# Fitting an antibody to SUSD2

How can one binding surface accommodate both charged and oily side chains? This site on human Sushi domain-containing protein 2 (SUSD2) sets polar loops, bearing arginines and acidic residues, beside a partly hydrophobic helix. Covering nonpolar surface generally pays, but burying a charge is costly unless a partner replaces the water it loses.

Target sequence: RLASAFGDPHFVTFDGTNFTFNGRGEYVLLEAALTDLRVQARAQPGTMSNGTETRGTGLTAVAVQEGNSDVVEVRLANRTGGLEVLLNQEVLSFTEQSWMDLKGMFLSVAAGDRVSIMLASGAGLEVSVQGPFLSVSVLLPEKFLTHTHGLLGTLNNDPTDDFTLHSGRVLPPGTSPQELFLFGANWTVHNASSL

Starting antibody Fv: VH: QVTLVESGGGVVQPGRSLRLSCAFSGFSLSTLGYDVGWIRQAPGKGLEWVAEIMYWDEKYYNPALKSRFTISRDNSKNTLYLQMNSLRAEDTAVYFCARDRYWDSSGFAFDIWGQGTTVTVSS VL: DIQMTQSPSFLSASVGDRVSITCKASQGISSYVAWYQQKPGKAPKLLIYDASTLQSGVPDRFSGSGSGTDFTLTISSLQPEDFATYYCQQLHSYPLTFGQGTKLEIK

Modelled complex:
């Protein structure tokens, strides 16, 4: 099942719910206890091609770890306009080869502006450049059904509970766009949980 | 019903300071996704944006005013402030506070305004 | 800084007329434009955001159009309460600049 986050930032949950959240900070996109999978993103104003800062926010970095895997971060590269990949906070080079076999995951890079990550569980991430921001897609195998939390929602074929807070409280269908900031802010990454 | 009420205006001499206040009713400044700011209007002139404080507390200023003016807020008092230092005759204006609908990234706009408070800088 | 230039500065019209006010940005601002109405001694009132979207409670005789650099506010049939000063504002980049205003007067 596929979920995505892109643009300003616009989210499509695993069950197909759409929403927008102009957050600033670091947020949980996905947590799945089944495999100890954690996906986090940084949202902030972006830099346009003319050097000016965007007024709205969007995703500029994403980080992933599953169980005891390596920690991989993908972020916008300031100089080239492409992507940088960090392994345990150190920048990787793909000048010699376009892939790496890491602890618990496999990376590949296409054209310097697309990064694919395959995790041991079969979960996958695809990260690409979209203007001043990232576009992030997360693909989960069926075994994750009923096991996800975060901004990308609960994967249970029921979109009505995708706005589930940390406490387990569910924001009702028809929640206003401005009230969705409660949901978005509720999934803020605190310093101790940051990847 | 959301209302904004400015206060703290008056007549002051050049070089002095004033602090303007904007009290919010029917709306909490703790509300995520709304920014708040100040706009001024000199007598007989158009609107001039002064400053904005984001819902996460980052501050943005008109570059011509940044050295002398400071925006701030106190969420526990539900009040927005504008500290104006080293006032000049050209700062004479009505000062409005206003709420910006930042939550709608396709529809930024100041949707609610106060009635303004008048600042007159003269010797 | 992005300059917003309104035309005309003054407009004289009769009740029932169709009028248009234009606003030109000094660089592309997509559709990040709001329009405001201000009556003497009063605060501005939001009419239009996102260049063409009508604010709740605003009569449908008001409309907005444009994208990029050229924007238009149109009033399809003027009413007595529409005689006011109108401002455009860009909300694309800081500082959030206003046009100089258009005073709409009764003929």
């Amino acid at each position: 099942r596929l979920a995505s986050a892109f643009g300003d930032p616009h989210f499509v949950t695993f069950d197909g719910t759409n929403f927008t959240f102009n957050g600033r900070g670091e947020y949980v996109l996905l947590e799945a206890a089944l495999t100890d999978l954690r996906v986090q993103a940084r949202a902030q104003p972006g830099t346009m091609s003319n050097g000016t800062e965007t007024r709205g926010t969007g995703l500029t970095a994403v980080a992933v770890q599953e169980g005891n895997s390596d920690v991989v971060e993908v972020r916008l590269a300031n100089r080239t306009g492409g992507l940088e990949v960090l392994l345990n906070q150190e920048v990787l080079s793909f000048t010699e080869q376009s892939w790496m076999d890491l602890k618990g995951m496999f990376l590949s890079v296409a054209a310097g502006d697309r990064v694919s990550i395959m995790l041991a569980s079969g979960a996958g991430l695809e990260v690409s450049v979209q203007g001043p921001f990232l576009s992030v897609s997360v693909l989960l195998p069926e075994k994750f059904l009923t096991h996800t939390h975060g901004l990308l929602g609960t994967l249970n074929n029921d979109p009505t509970d995708d706005f589930t807070l940390h406490s387990g409280r569910v924001l009702p269908p028809g929640t206003s766009p401005q009230e969705l900031f409660l949901f978005g802010a509720n999934w803020t990454v605190h310093n101790a949980s940051s990847l | 019903q959301v209302t904004l009420v400015e206060s703290g205006g008056g007549v002051v001499q050049p070089g002095r300071s004033l602090r303007l206040s904007c009290a919010f009713s029917g709306f909490s400044l703790s509300t995520l996704g709304y920014d708040v700011g100040w706009i001024r209007q000199a007598p007989g002139k158009g609107l001039e944006w002064v400053a904005e404080i984001m819902y996460w507390d980052e501050k943005y200023y008109n570059p011509a005013l940044k050295s002398r003016f400071t925006i701030s807020r106190d969420n526990s008092k539900n009040t927005l402030y504008l500290q104006m230092n080293s006032l000049r005759a050209e700062d004479t204006a009505v000062y409005f506070c206003a709420r910006d609908r930042y939550w709608d990234s396709s529809g930024f706009a100041f949707d609610i305004w106060g009635q303004g408070t008048t600042v007159t800088v003269s010797s | 800084d992005i300059q917003m230039t309104q035309s005309p500065s003054f407009l004289s019209a009769s009740v029932g007329d169709r009028v248009s006010i234009t606003c030109k940005a000094s660089q592309g601002i997509s559709s990040y434009v709001a329009w405001y109405q201000q009556k003497p001694g009063k605060a501005p009132k939001l009419l239009i955001y996102d260049a063409s979207t009508l604010q709740s409670g605003v009569p449908d005789r008001f409309s907005g159009s444009g994208s990029g650099t050229d924007f238009t506010l149109t009033i399809s049939s003027l009413q007595p309460e529409d005689f006011a000063t109108y401002y455009c504002q860009q909300l694309h980049s800081y500082p959030l600049t206003f046009g100089q205003g258009t005073k709409l007067e009764i003929k």

Antibody residues are marked VH or VL, and unmarked residues belong to SUSD2. Numbering runs sequentially along each chain. All structures and outcomes here come from computation, with no assay behind them. Each mutant is built from, and compared with, the incumbent, the best design so far.

## 1. VH Y34L/Y55Q/W56R

VH Tyr34 rests on Gln178, VH Tyr55 touches Phe181 and hydrogen-bonds to the Asn22 backbone, and VH Trp56 lies against Arg24. What happens when all three aromatics go?

Prediction: The score is about level, and the starting design stays. VH Leu34 only grazes Gln178 and VH Gln55 has no steady partner, but VH Arg56 hydrogen-bonds to the Arg24 backbone. New packing elsewhere, against Arg24 and Leu182, may offset the losses.

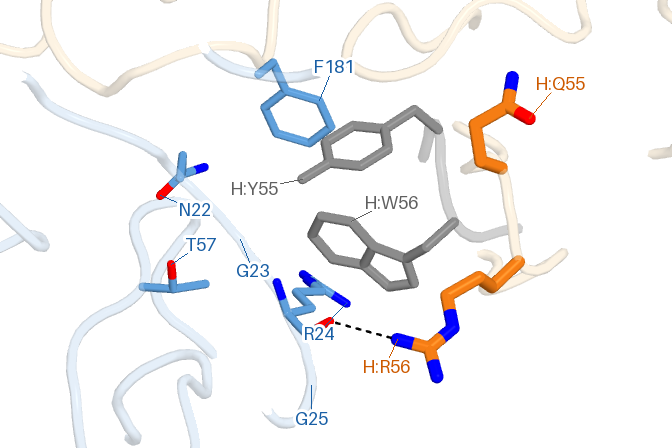
VH W56R and Y55Q near Asn22, Arg24 and Phe181, with old side chains gray, new ones orange and target residues blue. The close-ups each come from a single predicted structure, whose polar contacts are dashed; only those that persist from model to model count as bonds in the text.

## 2. VH D100K

VH Asp100, in CDR-H3, forms a salt bridge with Arg55. What does reversing its charge do?

Prediction: The substitution is predicted to diminish binding sharply and is dropped. The antibody can no longer be placed with confidence, probably because attraction to Arg55 has become repulsion.

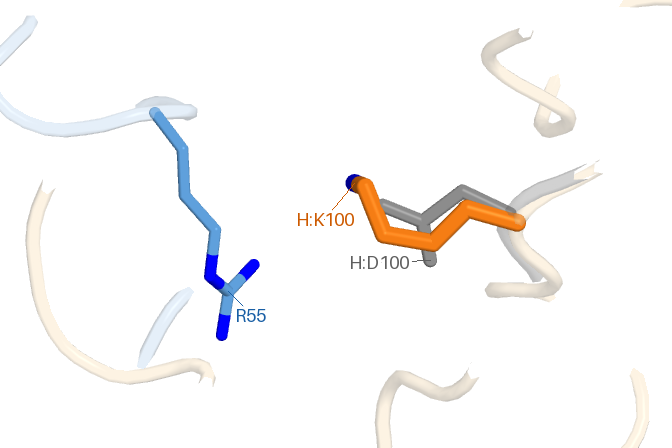
VH D100K beside Arg55, with the old binder laid onto the new pose.

## 3. VH Y60K/S105N

VH Tyr60 skims Glu53, while VH Ser105 sits against Asp8. How do lysine and asparagine compare?

Prediction: Modelled binding hardly changes, so neither is kept. VH Lys60 forms a salt bridge with Glu53, and VH Asn105 hydrogen-bonds to Asp8 and Asn22. However, VH Glu58 loses its salt bridge to Arg24, which may cancel the gains.

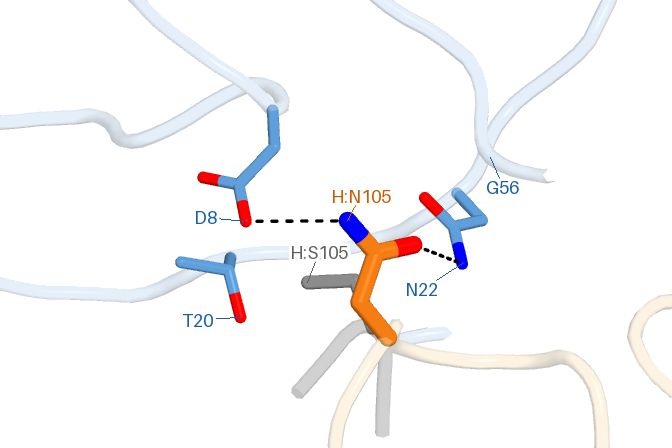
VH S105N with Asp8, Thr20, Asn22 and Gly56.

## 4. VH G33I/VL H92D

VH Gly33 scarcely reaches Phe181, and VL His92 leans on Met48. What follows from adding bulk at the first and charge at the second?

Prediction: The pair is predicted to destabilize the complex greatly, and the incumbent stands. No reliable binding arrangement emerges. Isoleucine may crowd CDR-H1, or aspartate may suit nonpolar Met48 poorly, but this mutant cannot separate the two.

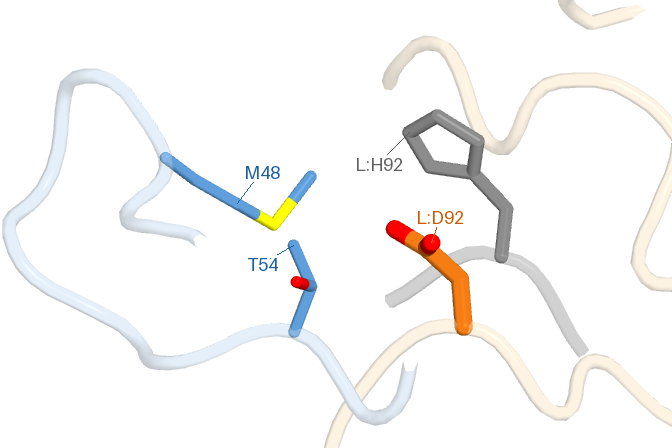
VL H92D near Met48 and Thr54.

## 5. VH W56D/Y60R/F108W

VH Trp56 contacts Arg24, VH Tyr60 brushes Glu53, and VH Phe108 lies against Arg55. What do two new charges and a larger ring bring?

Prediction: The modelled interface improves, and this mutant becomes the incumbent. VH Asp56 forms a salt bridge with Arg24 as VH Glu58 loses its own, VH Arg60 pairs with and rests against Glu53, and VH Trp108 covers both Arg55 and Gly56. Matched charges and broader packing plausibly help, though no single substitution can take the credit.

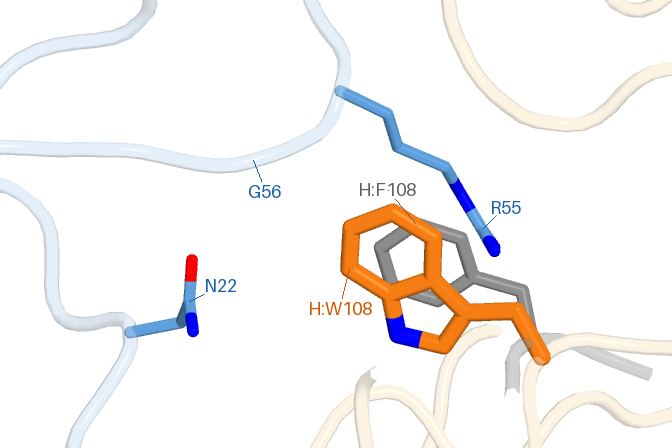
VH F108W with Asn22, Arg55 and Gly56.

## 6. VH W103P

VH Trp103 meets the target helix at Pro177, Gln178 and Phe181. How does small, rigid proline fare there?

Prediction: The two designs score about alike, so tryptophan remains. VH Pro103 leaves the helix and makes only glancing contact with Thr20 and Asn22. Neighbors may compensate, since VH Thr31 and VH Tyr34 engage Gln178 while VH Tyr102 reaches Pro177.

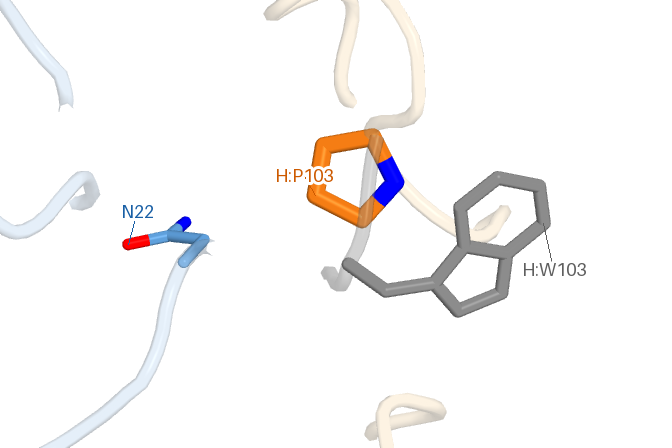
VH W103P near Asn22, with the old binder superimposed on the new pose.

## 7. VH E52D

VH Glu52, in CDR-H2, makes a salt bridge with Arg55. Does shortening it by one carbon matter?

Prediction: Computed binding is essentially unchanged, and glutamate stays. VH Asp52 hardly reaches Arg55, and VH Asp35 also loses a salt bridge to it. New hydrogen bonds, including one from the VH Arg101 backbone to Arg55, may make up the difference.

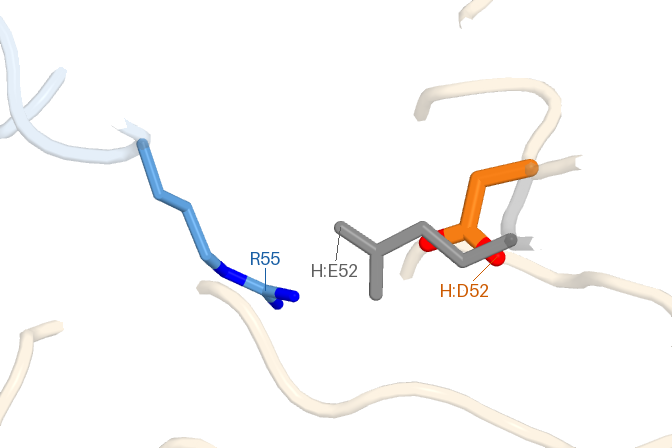
VH E52D beside Arg55.

## 8. VH W103L

VH Trp103 still lies across Pro177, Gln178 and Phe181. What if leucine, hydrophobic but ringless, takes over?

Prediction: The modelled interface neither improves nor deteriorates appreciably, leaving the incumbent in place. VH Leu103 touches the same helix residues, suggesting that this packing does not require a large ring.

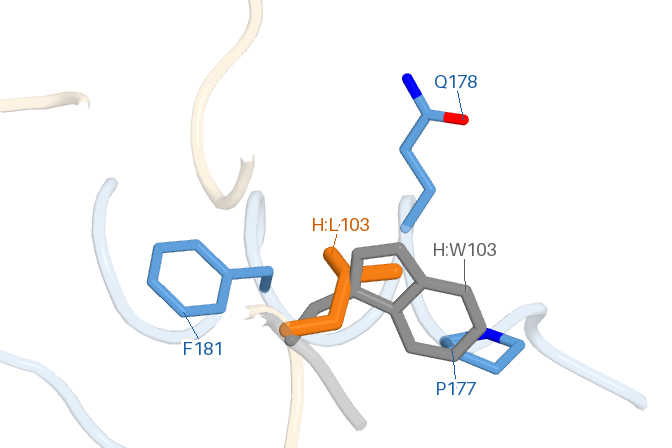
VH W103L with Pro177, Gln178 and Phe181.

## 9. VH W103Y

And what if tyrosine, with its single ring and hydroxyl, replaces VH Trp103 against that helix?

Prediction: This substitution is predicted to boost binding and is carried forward. VH Tyr103 keeps the contacts with Pro177, Gln178 and Phe181, and VH Asp104 now rests on Pro177 too. A slimmer aromatic may let the loop settle closer while offering a flat face that leucine and proline lack.

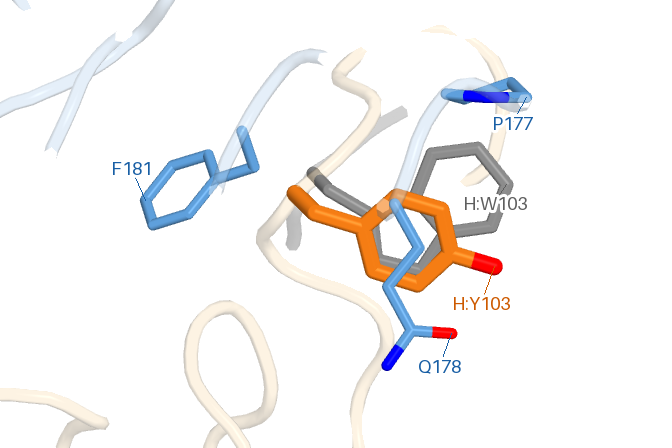
VH W103Y with Pro177, Gln178 and Phe181.

## 10. VH M54Y

VH Met54, in CDR-H2, lies against Arg24. What does tyrosine do here?

Prediction: The mutant is inferior by the score and is set aside. VH Tyr54 both contacts and hydrogen-bonds to Arg24, but VH Asp56 loses its salt bridge to that arginine, and VH Tyr55 its hydrogen bond to the Arg24 backbone. The hydroxyl may disturb a network worth more than the bond it adds.

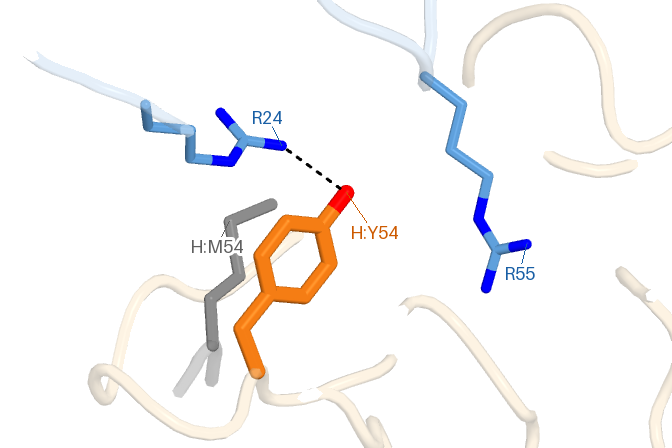
VH M54Y with Arg24 and Arg55.

## 11. VH G33V

VH Gly33 has only marginal contact with Phe181. What comes of giving it a branched side chain, with no accompanying substitution?

Prediction: The modelled interface deteriorates, so glycine is retained. VH Val33 gains packing against Gln178 and Leu182, so its contacts do not explain the decline. CDR-H1 may need glycine's small size or backbone freedom, which would also fit the earlier mutant containing VH G33I.

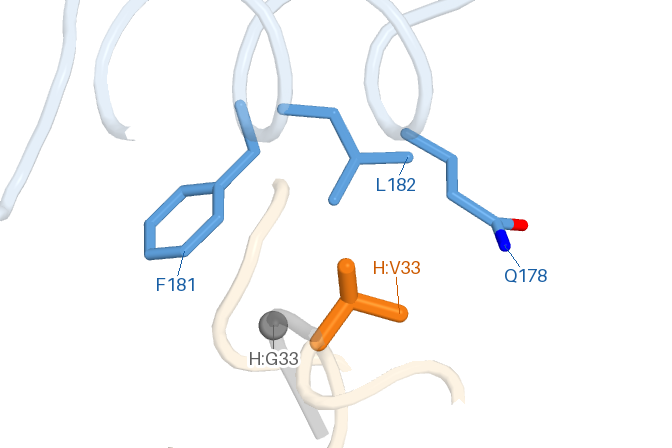
VH G33V near Gln178, Phe181 and Leu182.

## 12. VH M54W

VH Met54 remains against Arg24. How does tryptophan, the largest aromatic, perform in its place?

Prediction: Tryptophan is predicted to stabilize the complex, giving a new incumbent. VH Trp54 spans Arg24 and Pro45, while VH Tyr55 and VH Asp56 close in on Arg24. VH Asp35 switches its salt bridge from Arg55 to Arg24, and VH Glu52 loses its bridge to Arg55. Since tyrosine scores worse here, the benefit probably reflects the indole's broader reach rather than aromaticity alone.

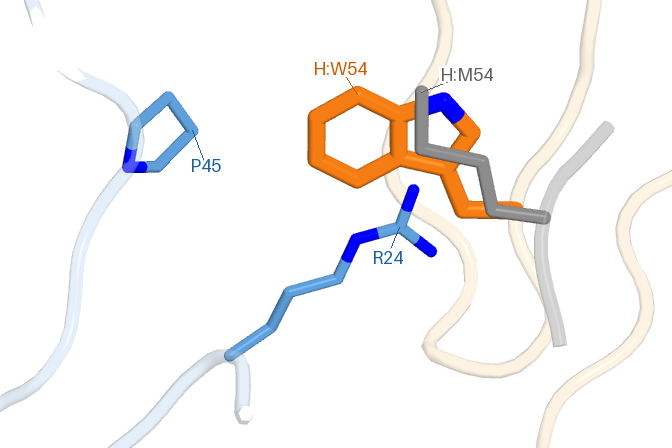
VH M54W with Arg24 and Pro45.

## 13. VH D35Q

VH Asp35, in CDR-H1, now pairs with Arg24. Can neutral glutamine stand in?

Prediction: The substitution is predicted to diminish binding, and aspartate stays. VH Gln35 loses the salt bridge and merely grazes Arg55. VH Trp54 also slips off Pro45, and VH Tyr55 off Arg24. Although VH Glu52 regains its bridge to Arg55, that apparently cannot replace an acid that helps organize the surroundings of Arg24.

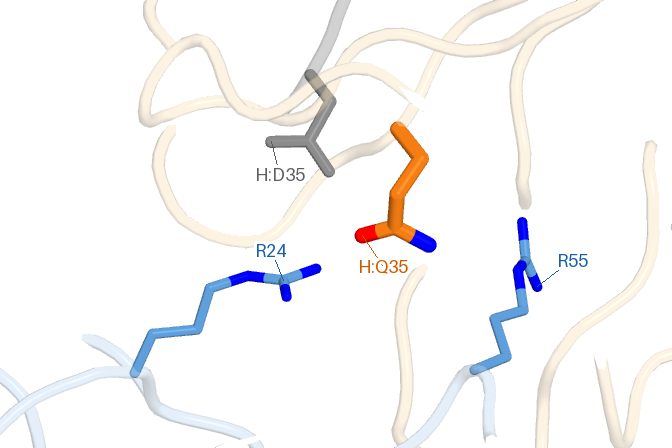
VH D35Q with Arg24 and Arg55.

## 14. VL S93Y

VL Ser93, in CDR-L3, lightly brushes Met48 and the loop from Thr52 to Arg55. What does a much larger side chain change?

Prediction: The score barely moves, and the incumbent holds. VL Tyr93 settles against Thr52 and Thr54, but covering these small polar residues may yield little.

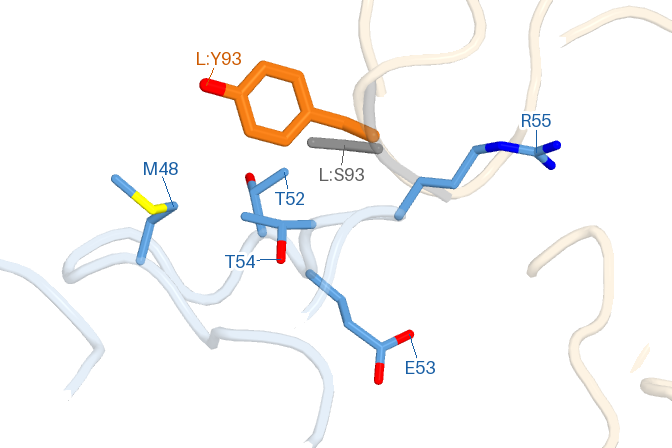
VL S93Y beside Met48 and the loop from Thr52 to Arg55.

## What does SUSD2 ask of a binder?

The best design overall is mutant 12, which carries VH M54W/W56D/Y60R/W103Y/F108W. It is far superior to the start by the score, and its interface is predicted with confidence.

Final sequence: VH: QVTLVESGGGVVQPGRSLRLSCAFSGFSLSTLGYDVGWIRQAPGKGLEWVAEIWYDDEKRYNPALKSRFTISRDNSKNTLYLQMNSLRAEDTAVYFCARDRYYDSSGWAFDIWGQGTTVTVSS VL: DIQMTQSPSFLSASVGDRVSITCKASQGISSYVAWYQQKPGKAPKLLIYDASTLQSGVPDRFSGSGSGTDFTLTISSLQPEDFATYYCQQLHSYPLTFGQGTKLEIK

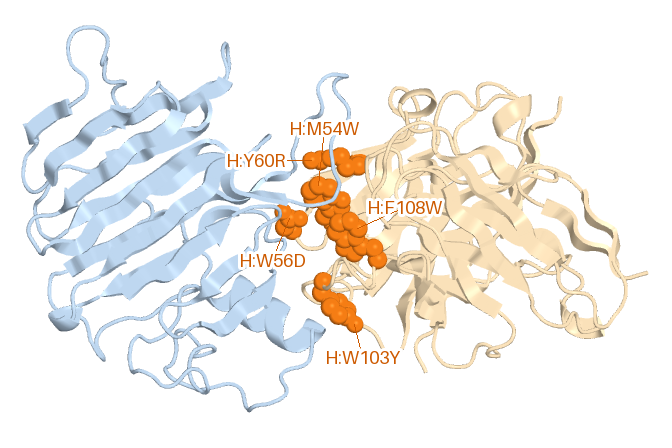
The final complex, with SUSD2 pale blue, the antibody pale orange and side chains that differ from the start as orange spheres.

The predictions favor surrounding each target arginine with both an acid and aromatic rings. Arg55 takes VH Asp100 as its charge partner, with VH Tyr102, VH Trp108 and VL Tyr94 alongside. Arg24 takes VH Asp35, with VH Trp54 and VH Tyr55 alongside. VH Asp56 near Arg24, VH Arg60 opposite Glu53 and VH Trp108 are supported only as a set. Against the helix, VH position 103 tolerates varied side chains, with tyrosine the best of those tried.

The same predictions argue against a positive charge at VH 100, a neutral amide at VH 35, tyrosine at VH 54 and branched residues in place of VH Gly33. They favor side chains that fit with their neighbors, since an added contact alone does not reliably improve the modelled interface.